# A nanobody against a Bacillota sigma factor: interface review

This site on a Bacillota RNA polymerase sigma factor posed a mixed chemical problem. Its largely helical surface placed hydrophobic side chains beside glutamates and a lysine, so a binder had to cover nonpolar patches while accommodating the neighbouring charges. Every structure and binding effect described here was computed, not measured.

Target sequence: MLLKPQTPEMLLEEKQFQEQVYAVVMKLPEKQAKRIYARYYLGMTVNEIAEVEGVDPSRVRDSIRRGLKQLVKYF

Starting nanobody: QVQLVESGGGLVQAGGSLRLSCAASGIDFSSTIMAWYRQDPGKQRALVARILPSGSTNYDDSVKGRFTISRDNAKNTVHLQMNSLKPEDTAVYYCNAFLYLGMKLYWGQGTQVTVSS

The predicted pose of the binder on its target:
């Protein structure tokens, strides 16, 4: 079995969303932080988040991608 | 002060039905994301069903076709209709409210569901 490299998504998908990780997520711009929290802590889909916000899912997906790339810089 | 109060849990035979209810107060219910989670001993809480302010729903694969989440915005209640219950459905069920704009998360006290074979 090959070891997979850890991605920002894998770190956030672990239920152990540690206090340190949460604090770093909250340093992101408000929209990115909110979307990442909803997606990975609460398990909302991109489509559900987009529906609640009244925006296109591609905007949510791109925003999450950008936010996750920023999070890598803190780990 | 936000309160979520679950009711409707109990003991039921396999194949039976239960209807869980959650009464919410102290929140803008019509704009709140509501959900039911379950917790097995020694495990983390897991999503069972979610219902958005719009009425859109999402279910864990293990309960699709058997459970139905619904909301009554006039009464500030969310319900989980649990049909065709199996012993595997035995767990503590928690009502959950997520106020998206403020990123506030609230939990009820939990209600025990026990399904006997």
């Amino acid at each position: 079995m090959l070891l997979k490299p850890q991605t920002p998504e894998m770190l956030l998908e672990e239920k152990q969303f540690q206090e340190q990780v949460y604090a770093v997520v909250m340093k992101l711009p408000e929209k990115q932080a909110k979307r990442i929290y909803a997606r990975y802590y609460l398990g909302m889909t991109v489509n559900e988040i987009a529906e609640v916000e009244g925006v296109d899912p591609s905007r949510v997906r791109d925003s999450i991608r950008r936010g996750l790339k920023q999070l890598v810089k803190y780990f | 002060q936000v309160q979520l109060v679950e009711s409707g849990g109990g003991l039921v035979q396999a194949g039976g039905s239960l209807r869980l209810s959650c009464a919410a107060s102290g929140i803008d219910f019509s704009s709140t994301i509501m959900a039911w989670y379950r917790q097995d001993p020694g495990k983390q809480r897991a999503l069972v069903a979610r219902i958005l302010p719009s009425g859109s729903t999402n279910y864990d694969d293990s309960v699709k076709g058997r459970f139905t989440i619904s909301r009554d915005n006039a009464k500030n209640t969310v319900h989980l209709q649990m049909n065709s219950l199996k012993p595997e459905d035995t767990a503590v069920y928690y009502c959950n409210a997520f106020l998206y704009l403020g990123m506030k998360l609230y939990w009820g006290q939990g209600t025990q569901v026990t399904v006997s074979s």

Numbering runs sequentially along each chain, not by an antibody scheme. Each variant was made from the baseline, the best design up to that point.

## The CDR2 and CDR3 contact surfaces

The first variant was L52V+S56T+L101P. Binder Leu52 had rested against target Glu48, Glu51 and Val52, Ser56 had hydrogen-bonded to target Glu51, and the Leu101 backbone to target Lys34. Predicted affinity fell sharply, and the complex could not be modelled reliably. Valine's shorter reach or proline's backbone constraint may have been responsible.

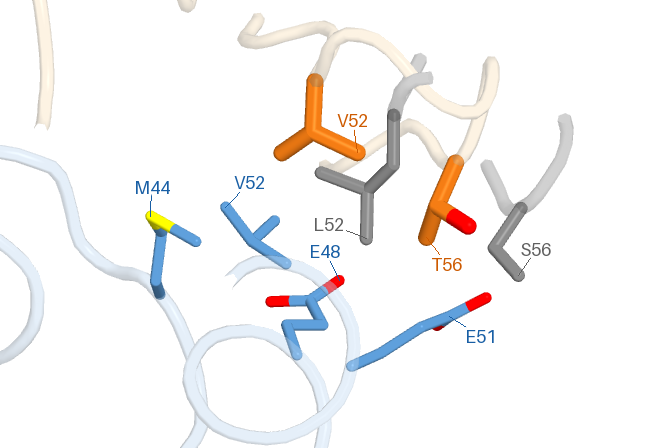
L52V and S56T near target Glu48, Glu51 and Val52, with old side chains gray, new ones orange and target residues blue. Each close-up shows one of several predicted models, with close polar atoms joined by dashes; only those that persist from model to model count as bonds in the text.

F98W+Y100S+M103E altered CDR3. Phe98 had touched target Tyr37, Leu42 and Met44; Tyr100, target Lys34, Val52 and Glu53; and Met103, target Met26, Lys34 and Tyr37. Predicted binding was greatly reduced, with no dependable placement of the binder. Changing size and charge together probably spoiled the loop's nonpolar fit.

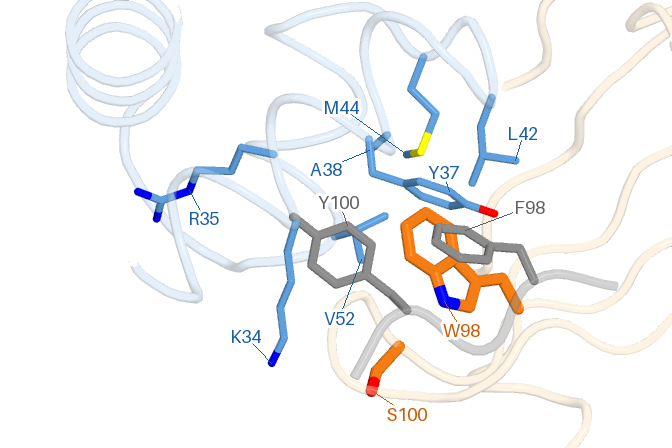
F98W and Y100S beside target Lys34, Tyr37, Leu42 and Val52.

N58K+Y100F+L105V replaced binder residues that had, respectively, hydrogen-bonded to target Glu48, hydrogen-bonded to target Glu53 and leaned on target Leu42. The combination was predicted to diminish binding severely. No trustworthy complex emerged, and loss of the tyrosine hydroxyl was one possible cause.

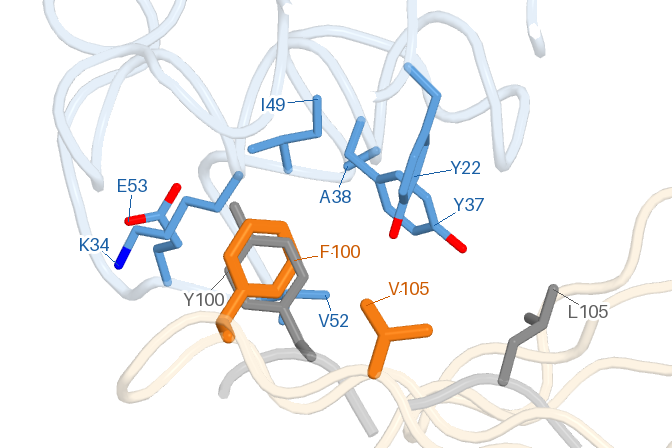
Y100F and L105V with target Lys34, Tyr37 and Glu53.

M34V changed a CDR1 methionine that had no lasting target contact. Predicted affinity fell. Valine made none either, so the contacts did not explain the loss.

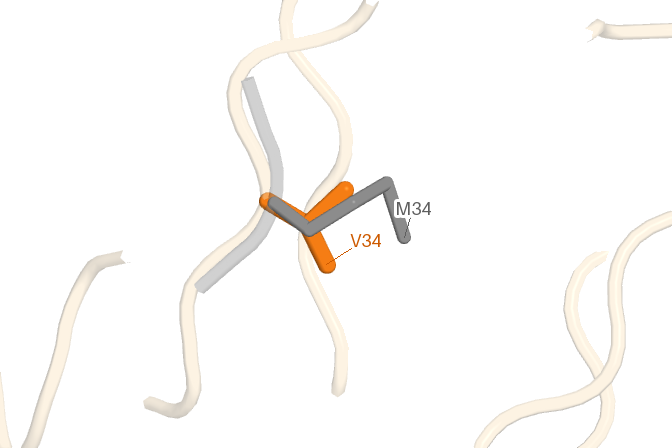
M34V, with the old binder overlaid on the new pose and no target residue nearby.

L101S changed a binder residue whose backbone had hydrogen-bonded to target Lys34. Predicted binding was improved, and this variant became the baseline. Serine kept the same bond, so no new contact accounted for the gain. A small polar side chain may have suited a position where leucine had found nothing to pack against.

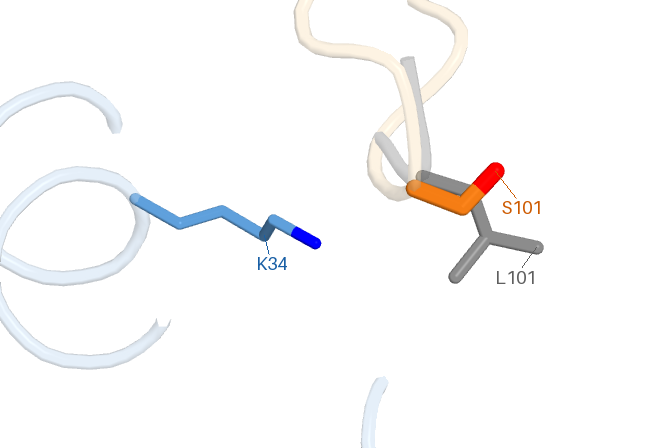
L101S beside target Lys34.

In I33T+F98L+Y100F, binder Ile33 had covered target Met44 and Val52, Phe98 the patch around target Leu42, and Tyr100 had bonded to target Glu53. Predicted affinity dropped steeply, leaving the binding geometry uncertain. Less hydrophobic surface and the missing tyrosine hydroxyl could both have contributed.

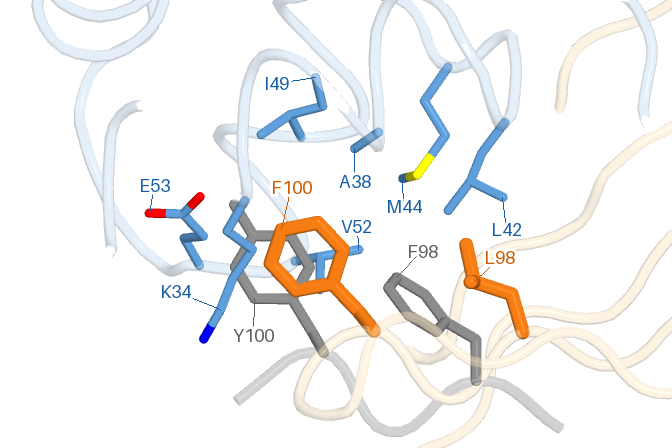
Y100F and F98L near target Lys34, Leu42, Met44 and Glu53.

## Around the target's acidic helix

L52S alone removed the binder leucine lying across target Glu48, Glu51 and Val52. It was predicted to diminish binding greatly. The binder shifted, and serine only grazed the two glutamates, suggesting that leucine's nonpolar bulk had helped seat CDR2.

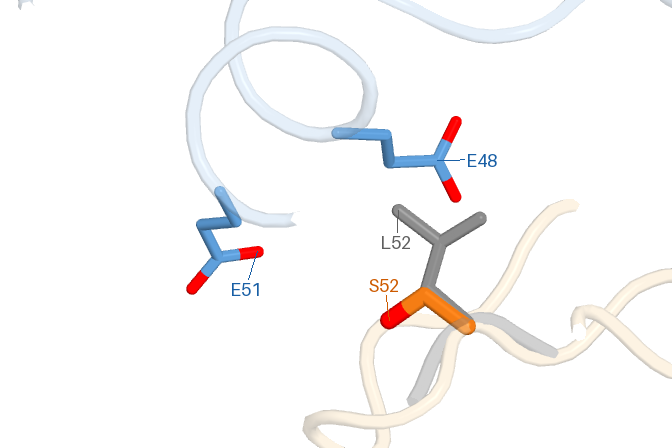
L52S near target Glu48 and Glu51, with the old binder overlaid on the new pose.

N58S shortened a CDR2 asparagine that, in this baseline, only brushed target Thr45 and Glu48. Predicted binding was essentially unchanged, and the baseline stood. Serine hydrogen-bonded to target Glu48, perhaps gaining little over the bonds both would otherwise make with water.

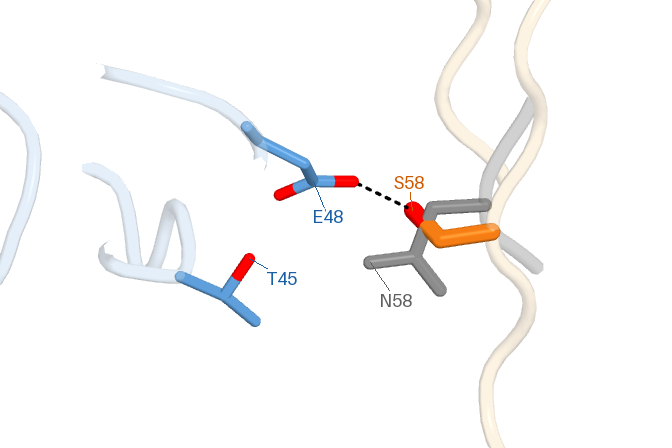
N58S beside target Thr45 and Glu48.

S56G+F98Y+L99D changed the serine bonded to target Glu51, the ring against target Tyr37, Leu42 and Met44, and a CDR3 leucine without persistent contact. Predicted affinity rose, and all three substitutions entered the baseline. Binder Gly56 lost the hydrogen bond, Tyr98 retained target Tyr37 and Leu42, and Asp99 stayed out of steady contact. These contacts did not explain the improvement, although a more polar CDR3 may have helped.

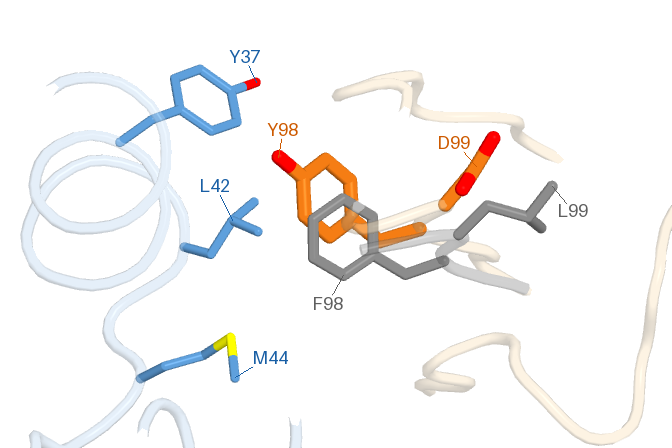
F98Y and L99D with target Tyr37, Leu42 and Met44.

L52P+P53I+S101E replaced binder Leu52 on the acidic helix, Pro53 at the fringe of target Val52, and Ser101, backbone-bonded to target Lys34. Predicted binding was much reduced. Pro52 only skimmed target Val52, Ile53 made no stable contact, and binder Ser54 lost its packing against target Glu51. Glu101 added a salt bridge to target Lys34, apparently too little to offset the disturbed CDR2.

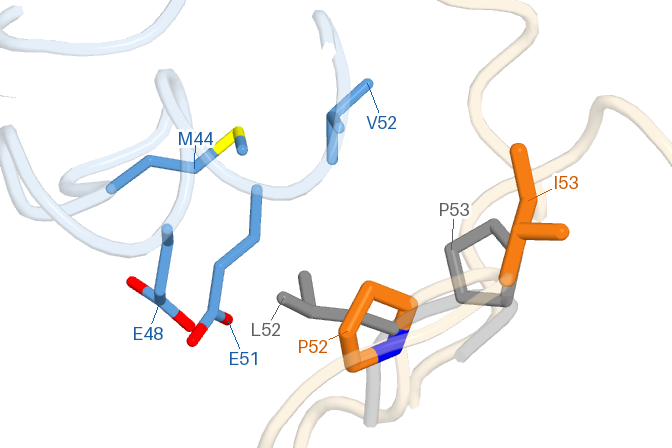
L52P and P53I near target Glu48, Glu51 and Val52.

Before L52H+S54H+Y98M, binder Leu52 had covered the acidic helix, Ser54 had bonded to target Glu51, and Tyr98 had met target Tyr37 and Leu42. Predicted affinity fell far below the baseline, with no credible bound arrangement. The histidines may have fitted poorly, while methionine lacked the ring's flat surface.

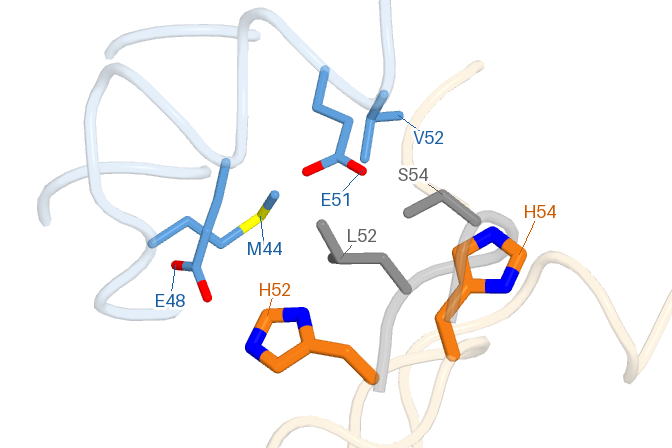
L52H and S54H beside target Glu48, Glu51 and Val52.

L52Y+G56N+Y98N changed the same leucine and tyrosine, along with binder Gly56, which scarcely reached target Glu51. A large loss of predicted affinity followed. The interface was unresolved, but crowding at position 52 and lost packing at 98 were plausible causes.

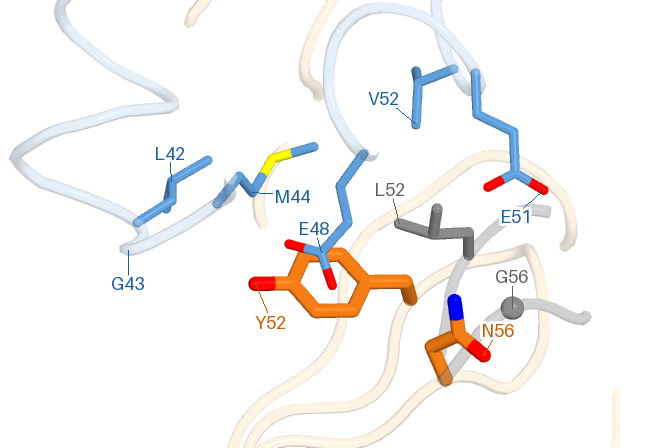
L52Y and G56N near target Met44, Glu48, Glu51 and Val52.

## The target's connecting loop and its flanks

I33L+R50H+L52Y altered two binder residues touching target Val52, plus Arg50. That arginine had hydrogen-bonded to the backbone of target Leu42, lain against target Met44 and formed a salt bridge with target Glu48. The variant was predicted to diminish binding heavily and could not be placed with confidence. Histidine probably lacked arginine's reach, though the other substitutions may also have mattered.

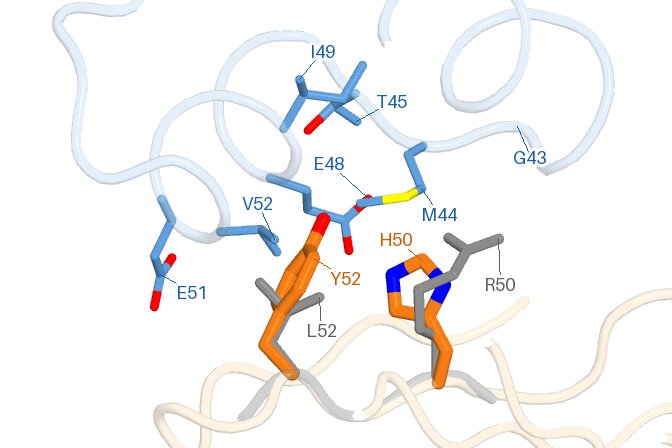
L52Y and R50H overlaid on the earlier pose, near target Met44, Glu48 and Val52.

R50Y+S54F+L105N replaced that arginine, the serine bonded to target Glu51 and the leucine against target Leu42. Predicted binding was strongly reduced. Tyr50 still touched target Met44 and hydrogen-bonded to target Glu48, but lacked the backbone bond. Phe54 met target Glu51 without a hydrogen bond, and Asn105 merely brushed target Tyr37. Binder Ile33 and Leu52 both lost their packing against target Val52, suggesting that the new rings disturbed the fit.

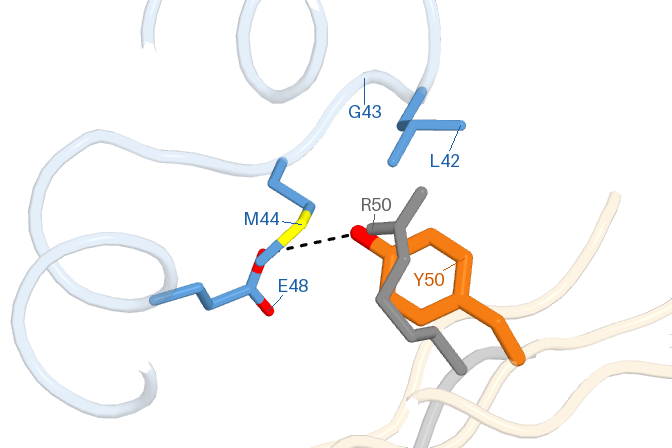
R50Y with target Leu42, Gly43, Met44 and Glu48.

I33P+S54G+S101N changed the isoleucine over target Met44 and Val52 and the serines bonded to target Glu51 and Lys34. Predicted affinity fell a long way. Asn101 preserved the backbone bond, but Pro33 and Gly54 made only glancing contacts, and binder Met103 came away from target Tyr37. The weakened CDR1 and CDR2 contacts seemed the likeliest explanation.

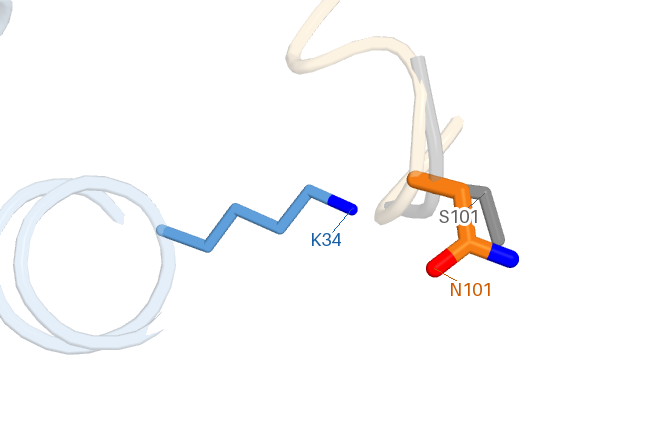
S101N beside target Lys34.

R50A alone removed the binder side chain spanning target Leu42, Met44 and Glu48. Predicted binding was drastically reduced, and no reliable complex remained. Alanine could supply neither arginine's reach nor its polar interactions, which suggested an anchoring role for Arg50.

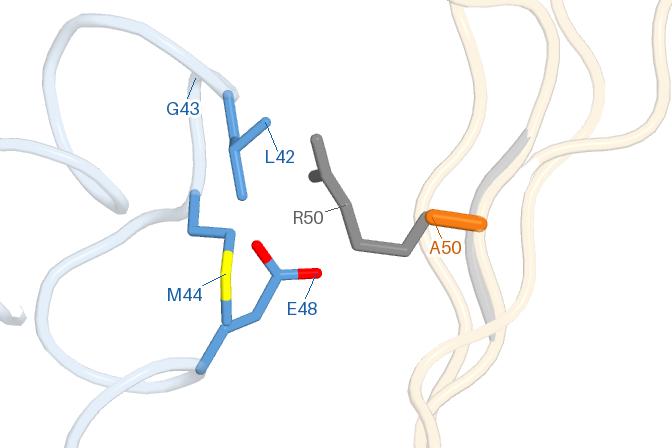
R50A overlaid on the earlier pose, near target Leu42, Met44 and Glu48.

In G56S+N58S+L105H, binder Gly56 had lightly touched target Glu51, Asn58 had hydrogen-bonded to target Glu48 in this baseline, and Leu105 had rested on target Leu42. The set was predicted to boost binding and became the baseline. Ser56 regained its bond to target Glu51, His105 hydrogen-bonded to target Tyr37, and Met103 gained packing against target Ala33. Ser58 only grazed target Glu48, and Arg50 lost its salt bridge. The new contacts may have outweighed these losses, but no single substitution could be credited.

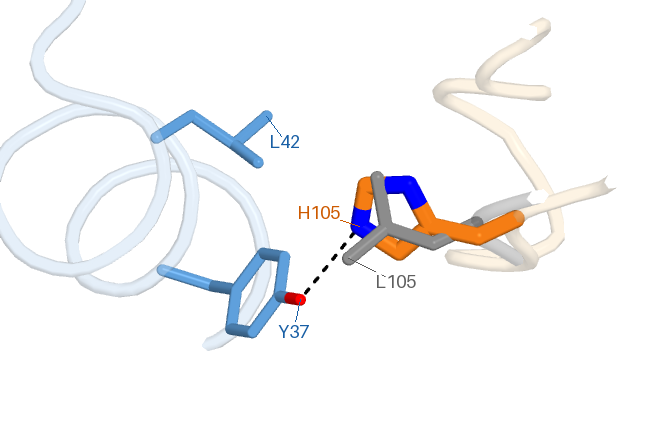
L105H with target Tyr37 and Leu42.

## The periphery of CDR1 and CDR3

D28I+T32N+K104I changed three binder residues without sustained target contact. Predicted affinity stayed about level, and the baseline was kept. The replacements also remained off the target, probably explaining the indifference, although binder Met103 lost its contact with target Ala33.

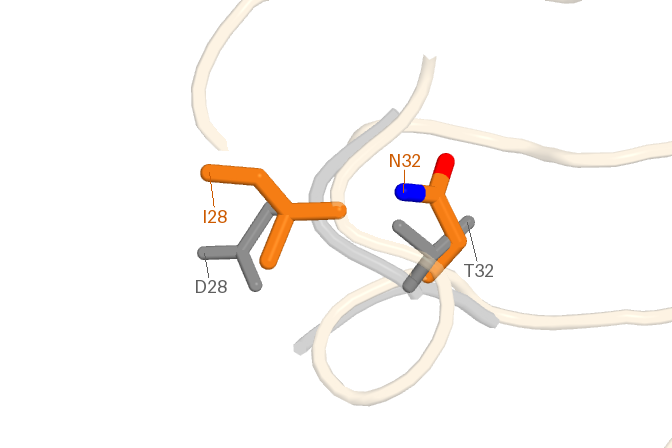
D28I and T32N, with no target residue close enough to draw.

D28I+S31E+K104I paired two of those substitutions with one at binder Ser31, likewise out of steady contact. Predicted binding was again about the same, and the variant was not adopted. None of the new residues engaged the target. Binder Met103 again lost target Ala33, suggesting that this contact mattered little.

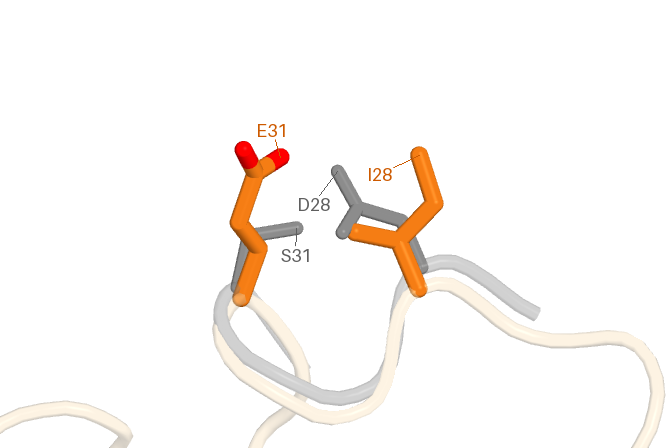
D28I and S31E, with no target residue nearby.

## The interface as a whole

The best design carried N58S+F98Y+L99D+L101S+L105H, with position 56 returned to serine. Its predicted binding was greatly improved over the start, and its interface was modelled with confidence.

Final nanobody: QVQLVESGGGLVQAGGSLRLSCAASGIDFSSTIMAWYRQDPGKQRALVARILPSGSTSYDDSVKGRFTISRDNAKNTVHLQMNSLKPEDTAVYYCNAYDYSGMKHYWGQGTQVTVSS

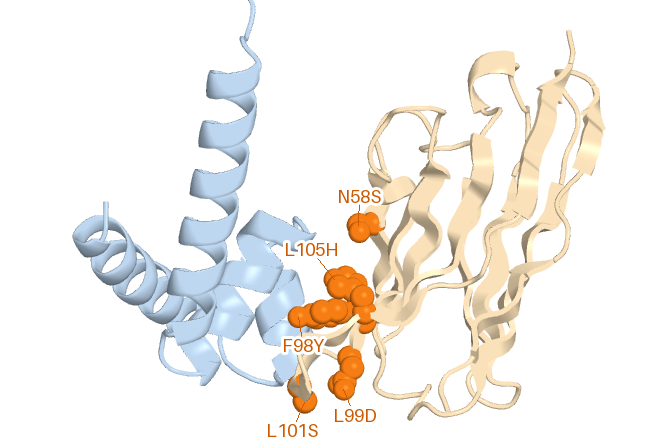
The whole final complex, with the target pale blue, the binder pale orange and side chains that differ from the start as orange spheres.

The predictions favored keeping two binder side chains in particular, each supported by a single substitution: the long, hydrogen-bonding Arg50 at the backbone of target Leu42, and the aliphatic Leu52 against target Glu48 and Val52. Combined variants less directly supported hydrophobic Ile33 and Met103, an aromatic ring at 98 against target Tyr37 and Leu42, and Tyr100 bonded to target Glu53.

Around that core, the predictions favored polar binder residues: serines at 54 and 56 for target Glu51, serine at 101 with its backbone bonded to target Lys34, and, within combinations, His105 at target Tyr37 and Asp99 off the interface. They disfavored replacing Arg50 or Leu52, changing binder Met34 to valine, and combinations that put proline at contact positions or bulky rings at 54. The substitutions tried at binder positions 28, 31, 32 and 104 offered no predicted benefit.